# Designing a minibinder for a DUF2442 protein

The target is a DUF2442 domain-containing protein from Pseudomonadaceae.

Target sequence: MNSKLRIAAVEPLPAKHSLRLTWSDGRALNVNLAEAIHTFAVLTPLQDPALFQQAQVGEWGFDVAWPGDIEVSAATLYRLAMEQAGQAMPKRAFKDWMHRHGLSLTGAAQALHLTRRTITAYSSGPNPIPYHIALACKGWEVLHGAGSYPVAESERGQYCVEAASTKPKKSASKRKPTNKNGAL

Starting binder sequence: MESEIEKTAEEIKDVVLEAYNRYSSNLEKFGRNLKKLRRWRRRAIEFIGKLESGEALPSDAESFLKELFQ

Predicted complex (target, then binder):
């Protein structure tokens, strides 16, 4: 959970709509805001390069701010930077996966063997989605799409058992049957 | 003494930042939340100033945070 990270410095980069951010832990991450600027009306004025270059660290490093009451929070910048670096699953990609497959929060939790609270945190929360969740969503699609293994219902249950368990032996640890004959 | 005030101030900033990040993470709703987020930061700045001046005590922080998020 990265709720304690604050922005220590911001530097506009020569690349269009790009910033270099130094975080309170000393790491530096680049972020590109072109898609956000194009998508969200509150950011539209940042299409002007002269305005974009006026980026400043907000009070206590909670955000980056521009003239005209325009700001983007530290959490949003961090998540976008991590997504663009390929270190986190894009939040839009996760929400699109749920939508394409008609999955509710509960349905997605069941599909990935996670809690509903975790799915809510991924779809609505501020933090980057772990990259392995993208792999899990893709694996789920392969198993439930046109490319999945063809299995019958009963074989599917058996398949899961064989893939996930040691082969059952009826193991008797010891076989001492009750010795009641004669003595009995 | 100053260490306790500084520690309390940082704990307040961390709590307010977590709330700020939670409510600012959805850019589609950002405009509706912006006034609340700015108010939380402004009031936290004011309260930390009172800690530094001695007008407030570190023991007041819990009630401050509770009232802030009402």
């Amino acid at each position: 959970m990265n709720s304690k990270l604050r922005i220590a410095a911001v530097e506009p980069l020569p690349a269009k709509h790009s910033l270099r951010l130094t975080w309170s832990d000393g790491r530096a991450l680049n972020v590109n805001l072109a898609e956000a600027i194009h998508t969200f009306a509150v950011l539209t004025p940042l299409q002007d390069p002269a305005l974009f270059q006026q980026a400043q660290v907000g009070e206590w490093g909670f955000d980056v701010a521009w003239p005209g009451d325009i700001e983007v929070s530290a959490a949003t910048l961090y998540r976008l930077a991590m997504e663009q670096a390929g270190q986190a699953m894009p939040k839009r990609a996760f929400k699109d996966w749920m939508h394409r497959h008609g999955l509710s929060l509960t349905g997605a939790a069941q599909a990935l063997h996670l809690t509903r609270r975790t799915i809510t945190a991924y779809s609505s929360g501020p933090n980057p989605i772990p990259y392995h969740i993208a792999l899990a969503c893709k694996g789920w699609e392969v198993l439930h799409g046109a490319g999945s293994y063809p299995v019958a219902e009963s074989e599917r249950g058996q398949y899961c058992v064989e893939a996930a368990s040691t082969k059952p032996k009826k193991s008797a640890s010891k076989r001492k049957p009750t010795n009641k004959n004669g003595a009995l | 003494m100053e260490s306790e005030i500084e520690k309390t101030a940082e704990e307040i900033k961390d709590v307010v930042l977590e709330a700020y990040n939670r409510y600012s993470s959805n850019l589609e709703k950002f405009g509706r939340n912006l006034k609340k987020l700015r108010r939380w930061r402004r009031r936290a700045i004011e309260f930390i100033g009172k800690l530094e001046s001695g007008e407030a005590l570190p023991s007041d922080a819990e009630s401050f945070l509770k009232e802030l998020f009402q």

None of these binders has been made or tested, so every structure and binding effect described here is a prediction.

## The binder's loop and its flanking helices

The first design swaps Ser24Thr in the binder's loop, where serine hydrogen-bonds to the target's Ser73. For this variant, binding to the target probably deteriorates. Threonine keeps the bond, packs against Ser73 and adds a backbone hydrogen bond to the target's Thr76, while the binder's Ser25 gains one to the backbone of the target's Ser124. These gains do not explain the decline, and the starting design remains the running best.

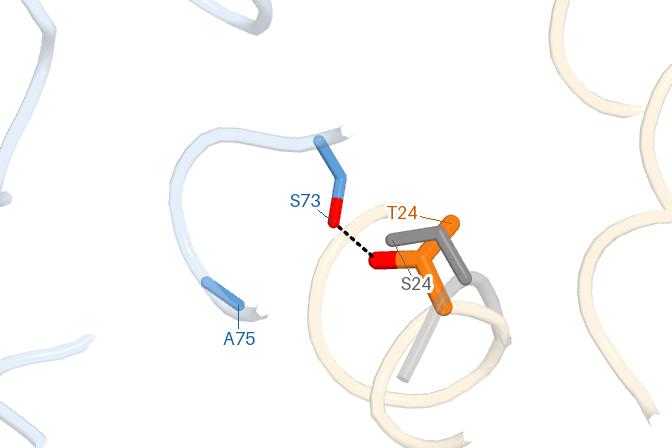
Ser24Thr beside the target's Ser73 and Ala75, with the old side chain in gray, the new one in orange and target residues in blue. These views use one predicted model apiece and draw its polar contacts as dashes; the text counts only contacts that most of the models share.

The next design pairs Asp14Gly with Phe30Tyr. Asp14, in the binder's first helix, lies against the target's Lys4 and forms a salt bridge with its Arg6; Phe30, in the second helix, rests on the target's Glu71. With both swaps, predicted binding is down against the running best. Tyrosine adds a hydrogen bond to Glu71, but glycine only grazes Arg6, and the binder's Arg41 loses its packing on the target's Trp60 and Phe62. Glycine removes a charge pair and tends to destabilize helices, a plausible cause, although the two swaps cannot be separated.

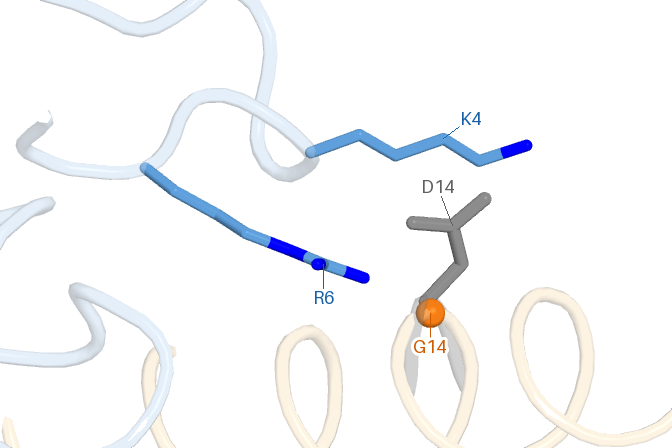
Asp14Gly with the target's Lys4 and Arg6.

Phe30Ile and Arg38Glu both alter the binder's second helix. Phe30 contacts the target's Glu71, and Arg38 forms salt bridges with both Glu71 and the target's Asp69. Seemingly, this variant's predicted affinity is far lower than that of the running best. No reliable bound arrangement emerges. A negative charge facing two carboxylates is the likely problem, though losing the aromatic ring may contribute.

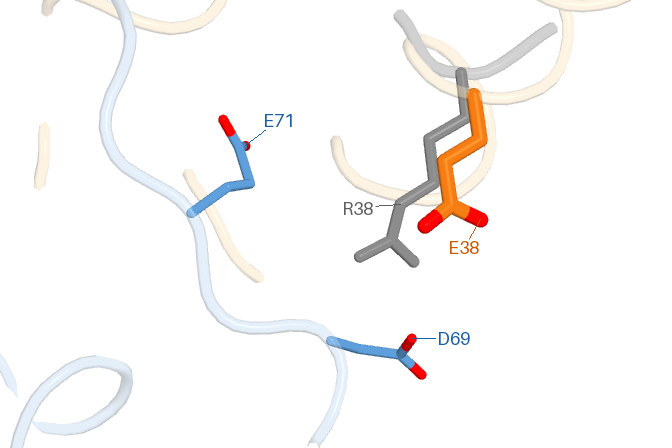
Arg38Glu with the target's Asp69 and Glu71.

The binder is next altered by Glu18Pro, at a first-helix position with no consistent target contact. Its modelled grip is thereby greatly loosened, and it cannot be placed on the target with confidence. Proline lacks the backbone NH that a helix needs, so it probably distorts the segment carrying the binder's Leu17 and Tyr20. A residue can matter without touching the target.

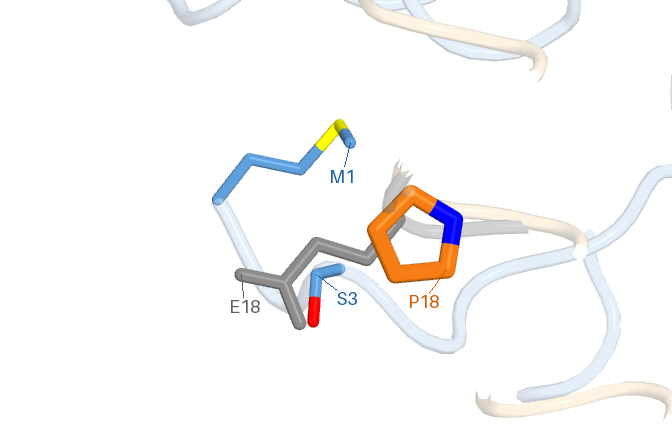
Glu18Pro with the target's Met1 and Ser3.

## The helices facing the target's charged and aromatic residues

Arg41Phe replaces a well-connected residue in the binder's second helix. The arginine forms salt bridges with the target's Asp63 and Glu71, hydrogen-bonds to the backbone of its Glu59, and lies across Glu59, Trp60 and Phe62. The predicted verdict is reduced binding. Phenylalanine keeps only the packing on Glu59 and Phe62. This site appears to need both parts of arginine, a hydrocarbon stem for the rings and a charged tip for the acids.

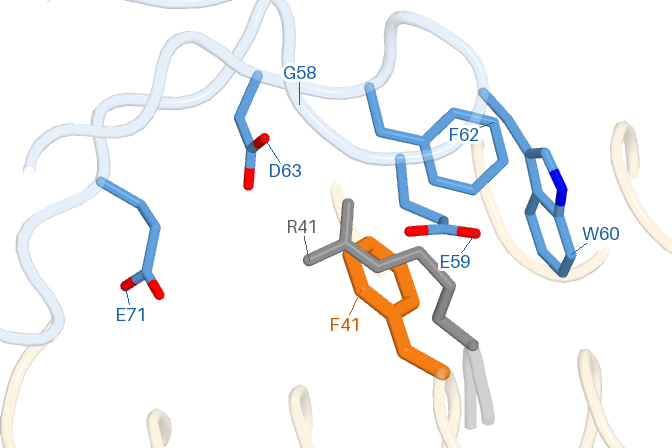
Arg41Phe among the target's Glu59, Trp60, Phe62, Asp63 and Glu71.

Lys13Glu comes together with Leu27His. In the binder's first helix, Lys13 packs against the target's Trp60 and Arg6, despite sharing the latter's positive charge; in the second, Leu27 contacts the target's Phe40. For this variant, binding probably weakens. Glu13 keeps the packing and forms a salt bridge with Arg6, but the binder's Glu10 loses its own bridge to that residue. His27 hardly reaches Phe40, and the binder's Arg41 leaves Trp60. The design seems to trade one salt bridge for another while giving up hydrophobic contact.

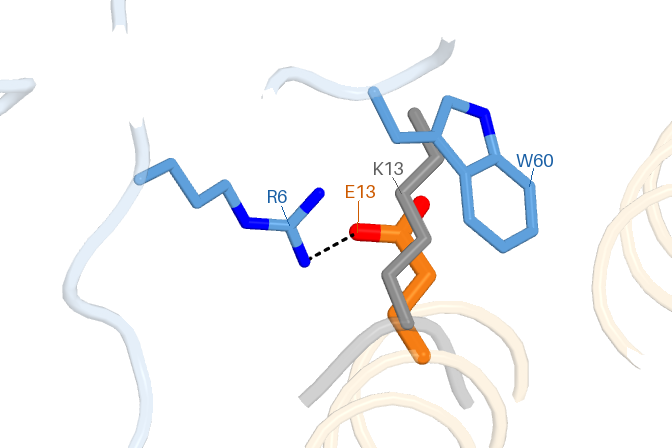
Lys13Glu with the target's Arg6 and Trp60.

Leu34Phe and Ile45Val change two second-helix residues of the binder, which rest on the target's Glu71 and Trp60 respectively. Computed binding is down relative to the running best. Phe34 reaches the target's Asp69 as well as Glu71, and Val45 stays on Trp60, but the binder's Arg41 loses contact with the target's Phe62. A bulky ring may suit the acidic patch poorly, or valine may cover Trp60 less well.

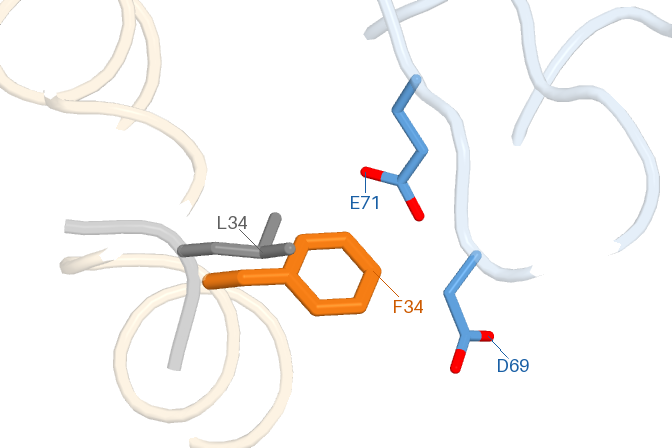
Leu34Phe with the target's Asp69 and Glu71.

Lys36Glu reverses a charge on the binder's second helix, at a position making no persistent contact with the target. The variant's affinity is predicted to be lower than that of the running best. Glutamate makes no lasting contact either, though the binder's Arg41 again comes away from the target's Phe62. Local contacts offer little explanation; possibly a less positive helix is less attracted to the target's acidic patch.

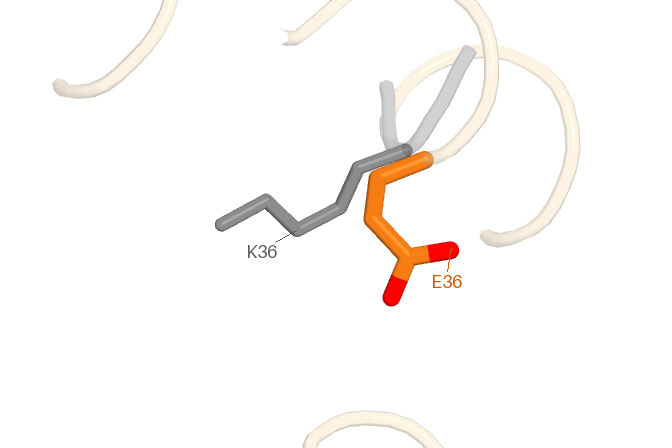
Lys36Glu, with no target residue near enough to be drawn.

## From the loop back along the first helix

The binder is altered by Ser25Asn, where the loop lies against the target's Pro126. Its predicted hold is thereby loosened. Asparagine keeps that contact and hydrogen-bonds to the backbone of the target's Ser124. However, the binder's Phe30 loses its packing on the target's Glu71, and Arg41 its packing on the target's Trp60 and Phe62. The larger side chain may shift the binder enough to cost more than the new bond supplies.

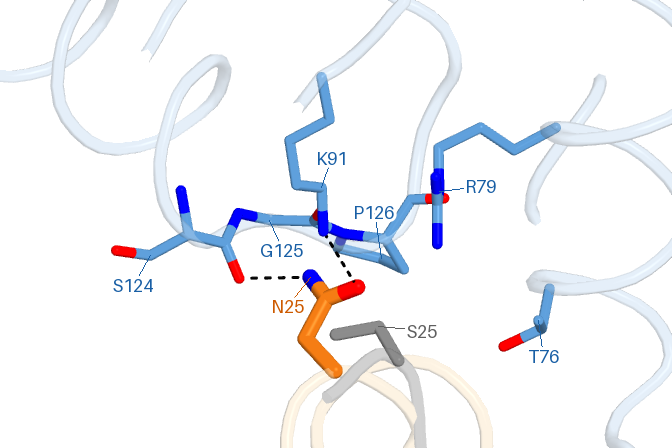
Ser25Asn near the target's Thr76, Ser124, Gly125 and Pro126.

Lys13Arg and Tyr20Val both fall in the binder's first helix. Lys13 touches the target's Arg6 and Trp60, while Tyr20 packs against the target's Phe62 and Ser73 and hydrogen-bonds to its Asp63. The computed verdict is greatly reduced binding, with no dependable docking position. Arginine preserves lysine's charge, whereas valine has neither tyrosine's reach nor its hydroxyl, so position 20 is the likelier cause.

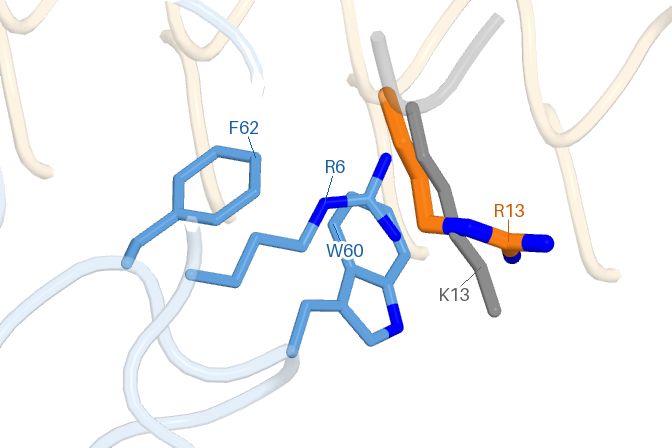
Lys13Arg with the target's Arg6, Trp60 and Phe62.

Another design combines Lys13Leu, at the binder's contact with the target's Arg6 and Trp60, and Leu34His, at its contact with the target's Glu71. Binding probably deteriorates sharply. Leu13 retains both contacts and reaches the target's Phe62, and His34 adds a hydrogen bond to Glu71. Meanwhile, the binder's Arg41 and Ala44 both lose contact with Trp60. Poorer coverage of that ring may matter, but it hardly accounts for so large a drop. Note that removing the clash of like charges with Arg6 guarantees nothing.

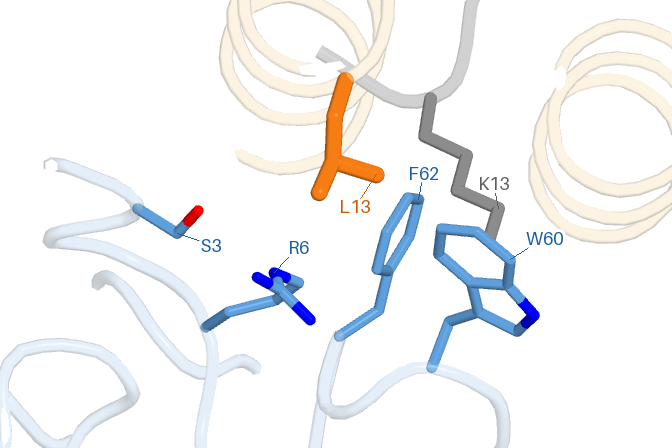
Lys13Leu with the target's Ser3, Arg6, Trp60 and Phe62.

## Around the target's Trp60 and Phe62

Ile48Val removes one carbon from a residue in the binder's second helix that packs against the target's Trp60. Predicted binding is up, and this design becomes the running best. Valine still touches Trp60, while the binder's Arg41 no longer does. The smaller side chain may let the helix sit more comfortably against the ring, but the contacts alone do not show why it helps.

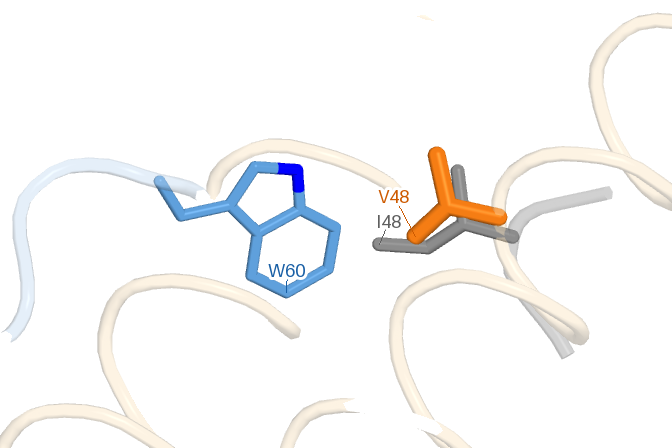
Ile48Val against the target's Trp60.

On that background comes Arg41Lys. The binder's arginine now packs against the target's Glu59 and Phe62, hydrogen-bonds to the Glu59 backbone and forms a salt bridge with the target's Asp63. Seemingly, the variant's modelled affinity is lower than that of the running best. Lysine keeps the Phe62 contact and the salt bridge but loses both links to Glu59. New backbone hydrogen bonds from the binder's loop to the target's Ser73 and Thr76 evidently do not compensate. Charge alone appears insufficient here, perhaps because arginine's broad tip can serve several partners at once.

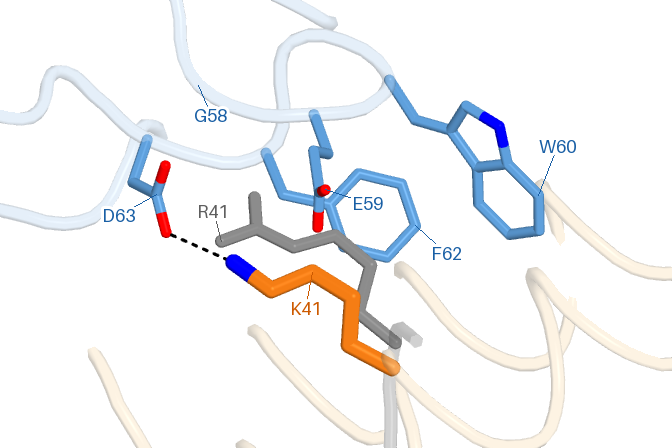
Arg41Lys with the target's Glu59, Trp60, Phe62 and Asp63.

The binder is then altered by Lys13Arg and Tyr20Trp. Lys13 lies against the target's Arg6 and Trp60; Tyr20 packs on the target's Phe62 and hydrogen-bonds to its Asp63. The predicted grip is thereby tightened, and both swaps enter the running best.

Arg13 extends its packing to Phe62, while Trp20 covers Phe62 and Asp63 and hydrogen-bonds to the Phe62 backbone. The binder's Arg41 gains a salt bridge with the target's Glu59, although its Glu10 and Asp14 lose their bridges to Arg6 and its Arg38 stops packing on the target's Asp69. Fuller coverage of Phe62 may outweigh those losses. Neither swap can be credited alone, but Arg13 is tolerated here, which strengthens the suspicion that Tyr20Val caused the earlier collapse.

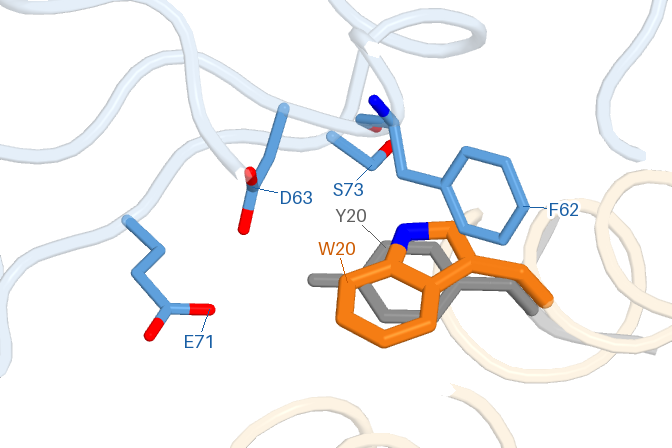
Tyr20Trp with the target's Phe62, Asp63, Glu71 and Ser73.

Leu34His returns, this time with Ile45Leu. The binder's Leu34 touches the target's Glu71, and Ile45 touches the target's Glu59 and Trp60. The predicted verdict is essentially unchanged binding, so neither swap is kept. Leu45 preserves both contacts, His34 has no stable partner, and the binder's Arg41 loses its salt bridge with Glu59. Leucine's contact at position 34 seems dispensable here. That casts suspicion on Lys13Leu in the earlier pairing, though the backgrounds differ.

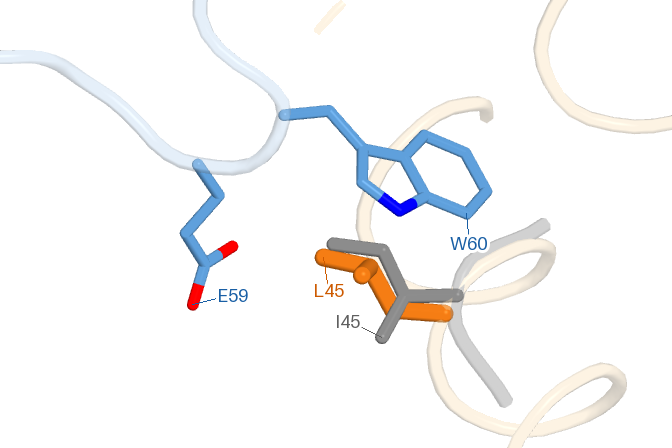
Ile45Leu with the target's Glu59 and Trp60.

## The margins of the interface

Glu28Asp shortens an acidic residue in the binder's second helix that only brushes the target's Phe40. For this variant, binding probably persists about unchanged, and the running best stands. Aspartate is just as marginal a contact, which likely explains the tolerance. A salt bridge from the binder's Asp14 to the target's Lys4 and a backbone hydrogen bond from its Ser25 to the target's Thr76 appear without evident benefit.

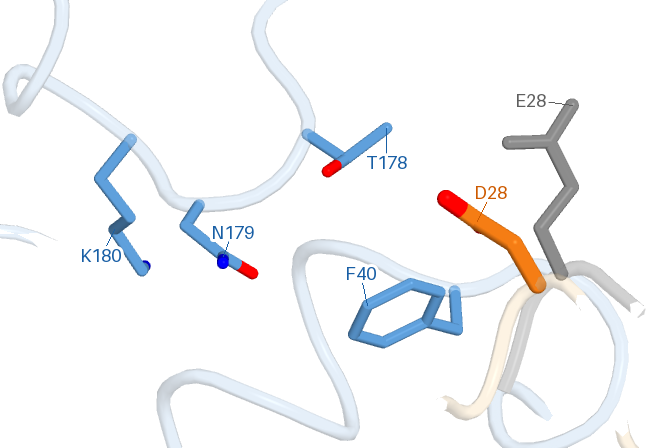
Glu28Asp with the target's Phe40, Thr178, Asn179 and Lys180.

Val16Thr is paired with Ser25Ala. The binder's Val16, in the first helix, contacts the target's Phe62, and its loop residue Ser25 contacts the target's Pro126. Expected binding is up, and both swaps join the running best. Threonine, shaped much like valine, stays on Phe62, while alanine lies against the target's Gly125 as well as Pro126. The binder's Asn21, Ser24 and Phe30 gain contacts with the target's Pro126, Thr76 and Ser73 respectively. A small nonpolar residue may let the loop settle closer, consistent with the decline seen for asparagine, although Val16Thr could also contribute.

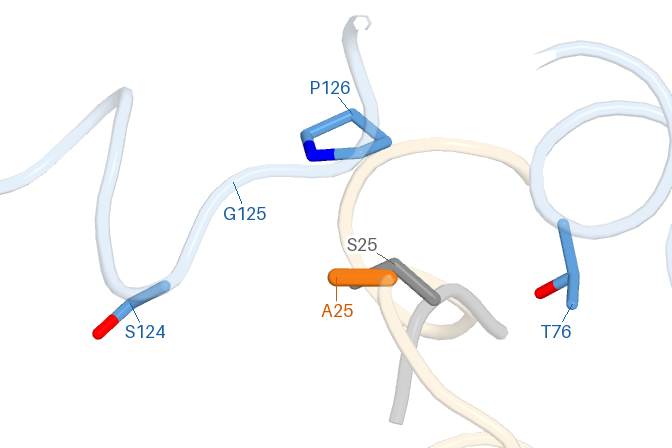
Ser25Ala with the target's Thr76, Ser124, Gly125 and Pro126.

Asn33Leu and Lys66Arg lie in the binder's second and third helices, and neither original residue regularly touches the target. Seemingly, this variant's predicted affinity is far lower than that of the running best. No trustworthy complex is obtained, and the swaps are dropped. Interface contacts cannot explain this, though a change in the binder's own helix packing might.

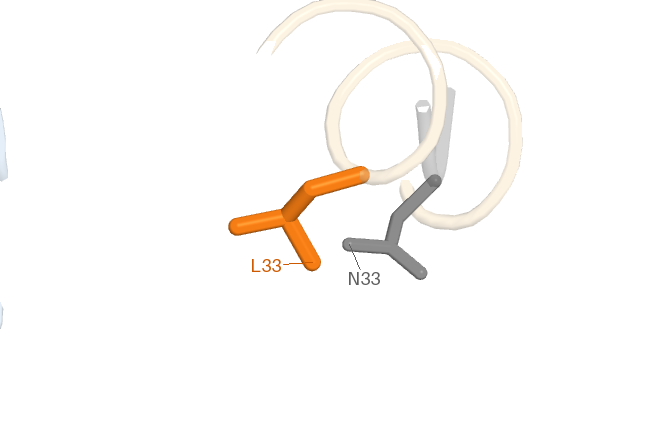
Asn33Leu, which has no target residue close enough to draw.

## The whole complex

The best design overall carries Lys13Arg, Val16Thr, Tyr20Trp, Ser25Ala and Ile48Val. It is predicted to bind far better than the starting design, with a confidently modelled interface.

Final binder sequence: MESEIEKTAEEIRDVTLEAWNRYSANLEKFGRNLKKLRRWRRRAIEFVGKLESGEALPSDAESFLKELFQ

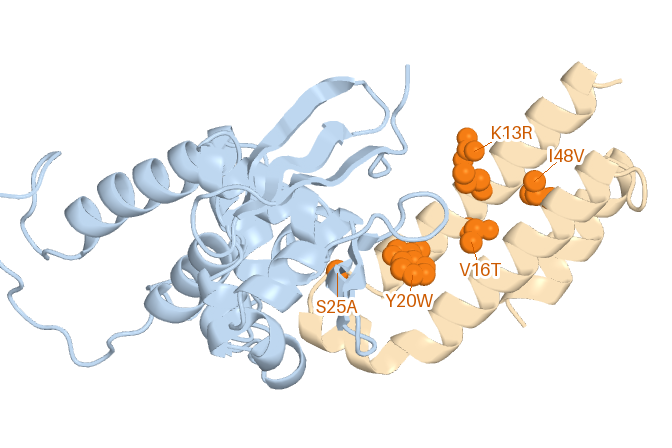
The final complex, with the target in pale blue, the binder in pale orange and side chains that differ from the start as orange spheres.

## What this target wants from a binder

The predictions favor good coverage of the target's Trp60 and Phe62. The binder's Arg13, Thr16, Leu17 and Trp20 surround Phe62, and position 20 seems to need a large aromatic that can donate a hydrogen bond. Ala44, Ile45 and Val48 supply aliphatic packing on Trp60, with valine preferred to isoleucine at 48.

They also favor positive charge facing the target's acids. Arginine at binder position 41 outperforms both lysine and phenylalanine beside the target's Glu59 and Asp63, and Arg38 complements the target's Asp69 and Glu71. In the binder's loop, small residues fare best: Ser24 bonds to the target's Ser73 and Thr76, and Ala25 fits against its Gly125 and Pro126. The binder's Leu27 adds a hydrophobic contact with the target's Phe40, Leu43 and Val72, and its Phe30 packs alongside.

The predictions argue against proline in the first helix and against replacing the second helix's Lys36 or Arg38 with glutamate. They also discourage assuming that an extra hydrogen bond must help, or that a position away from the interface is free to change.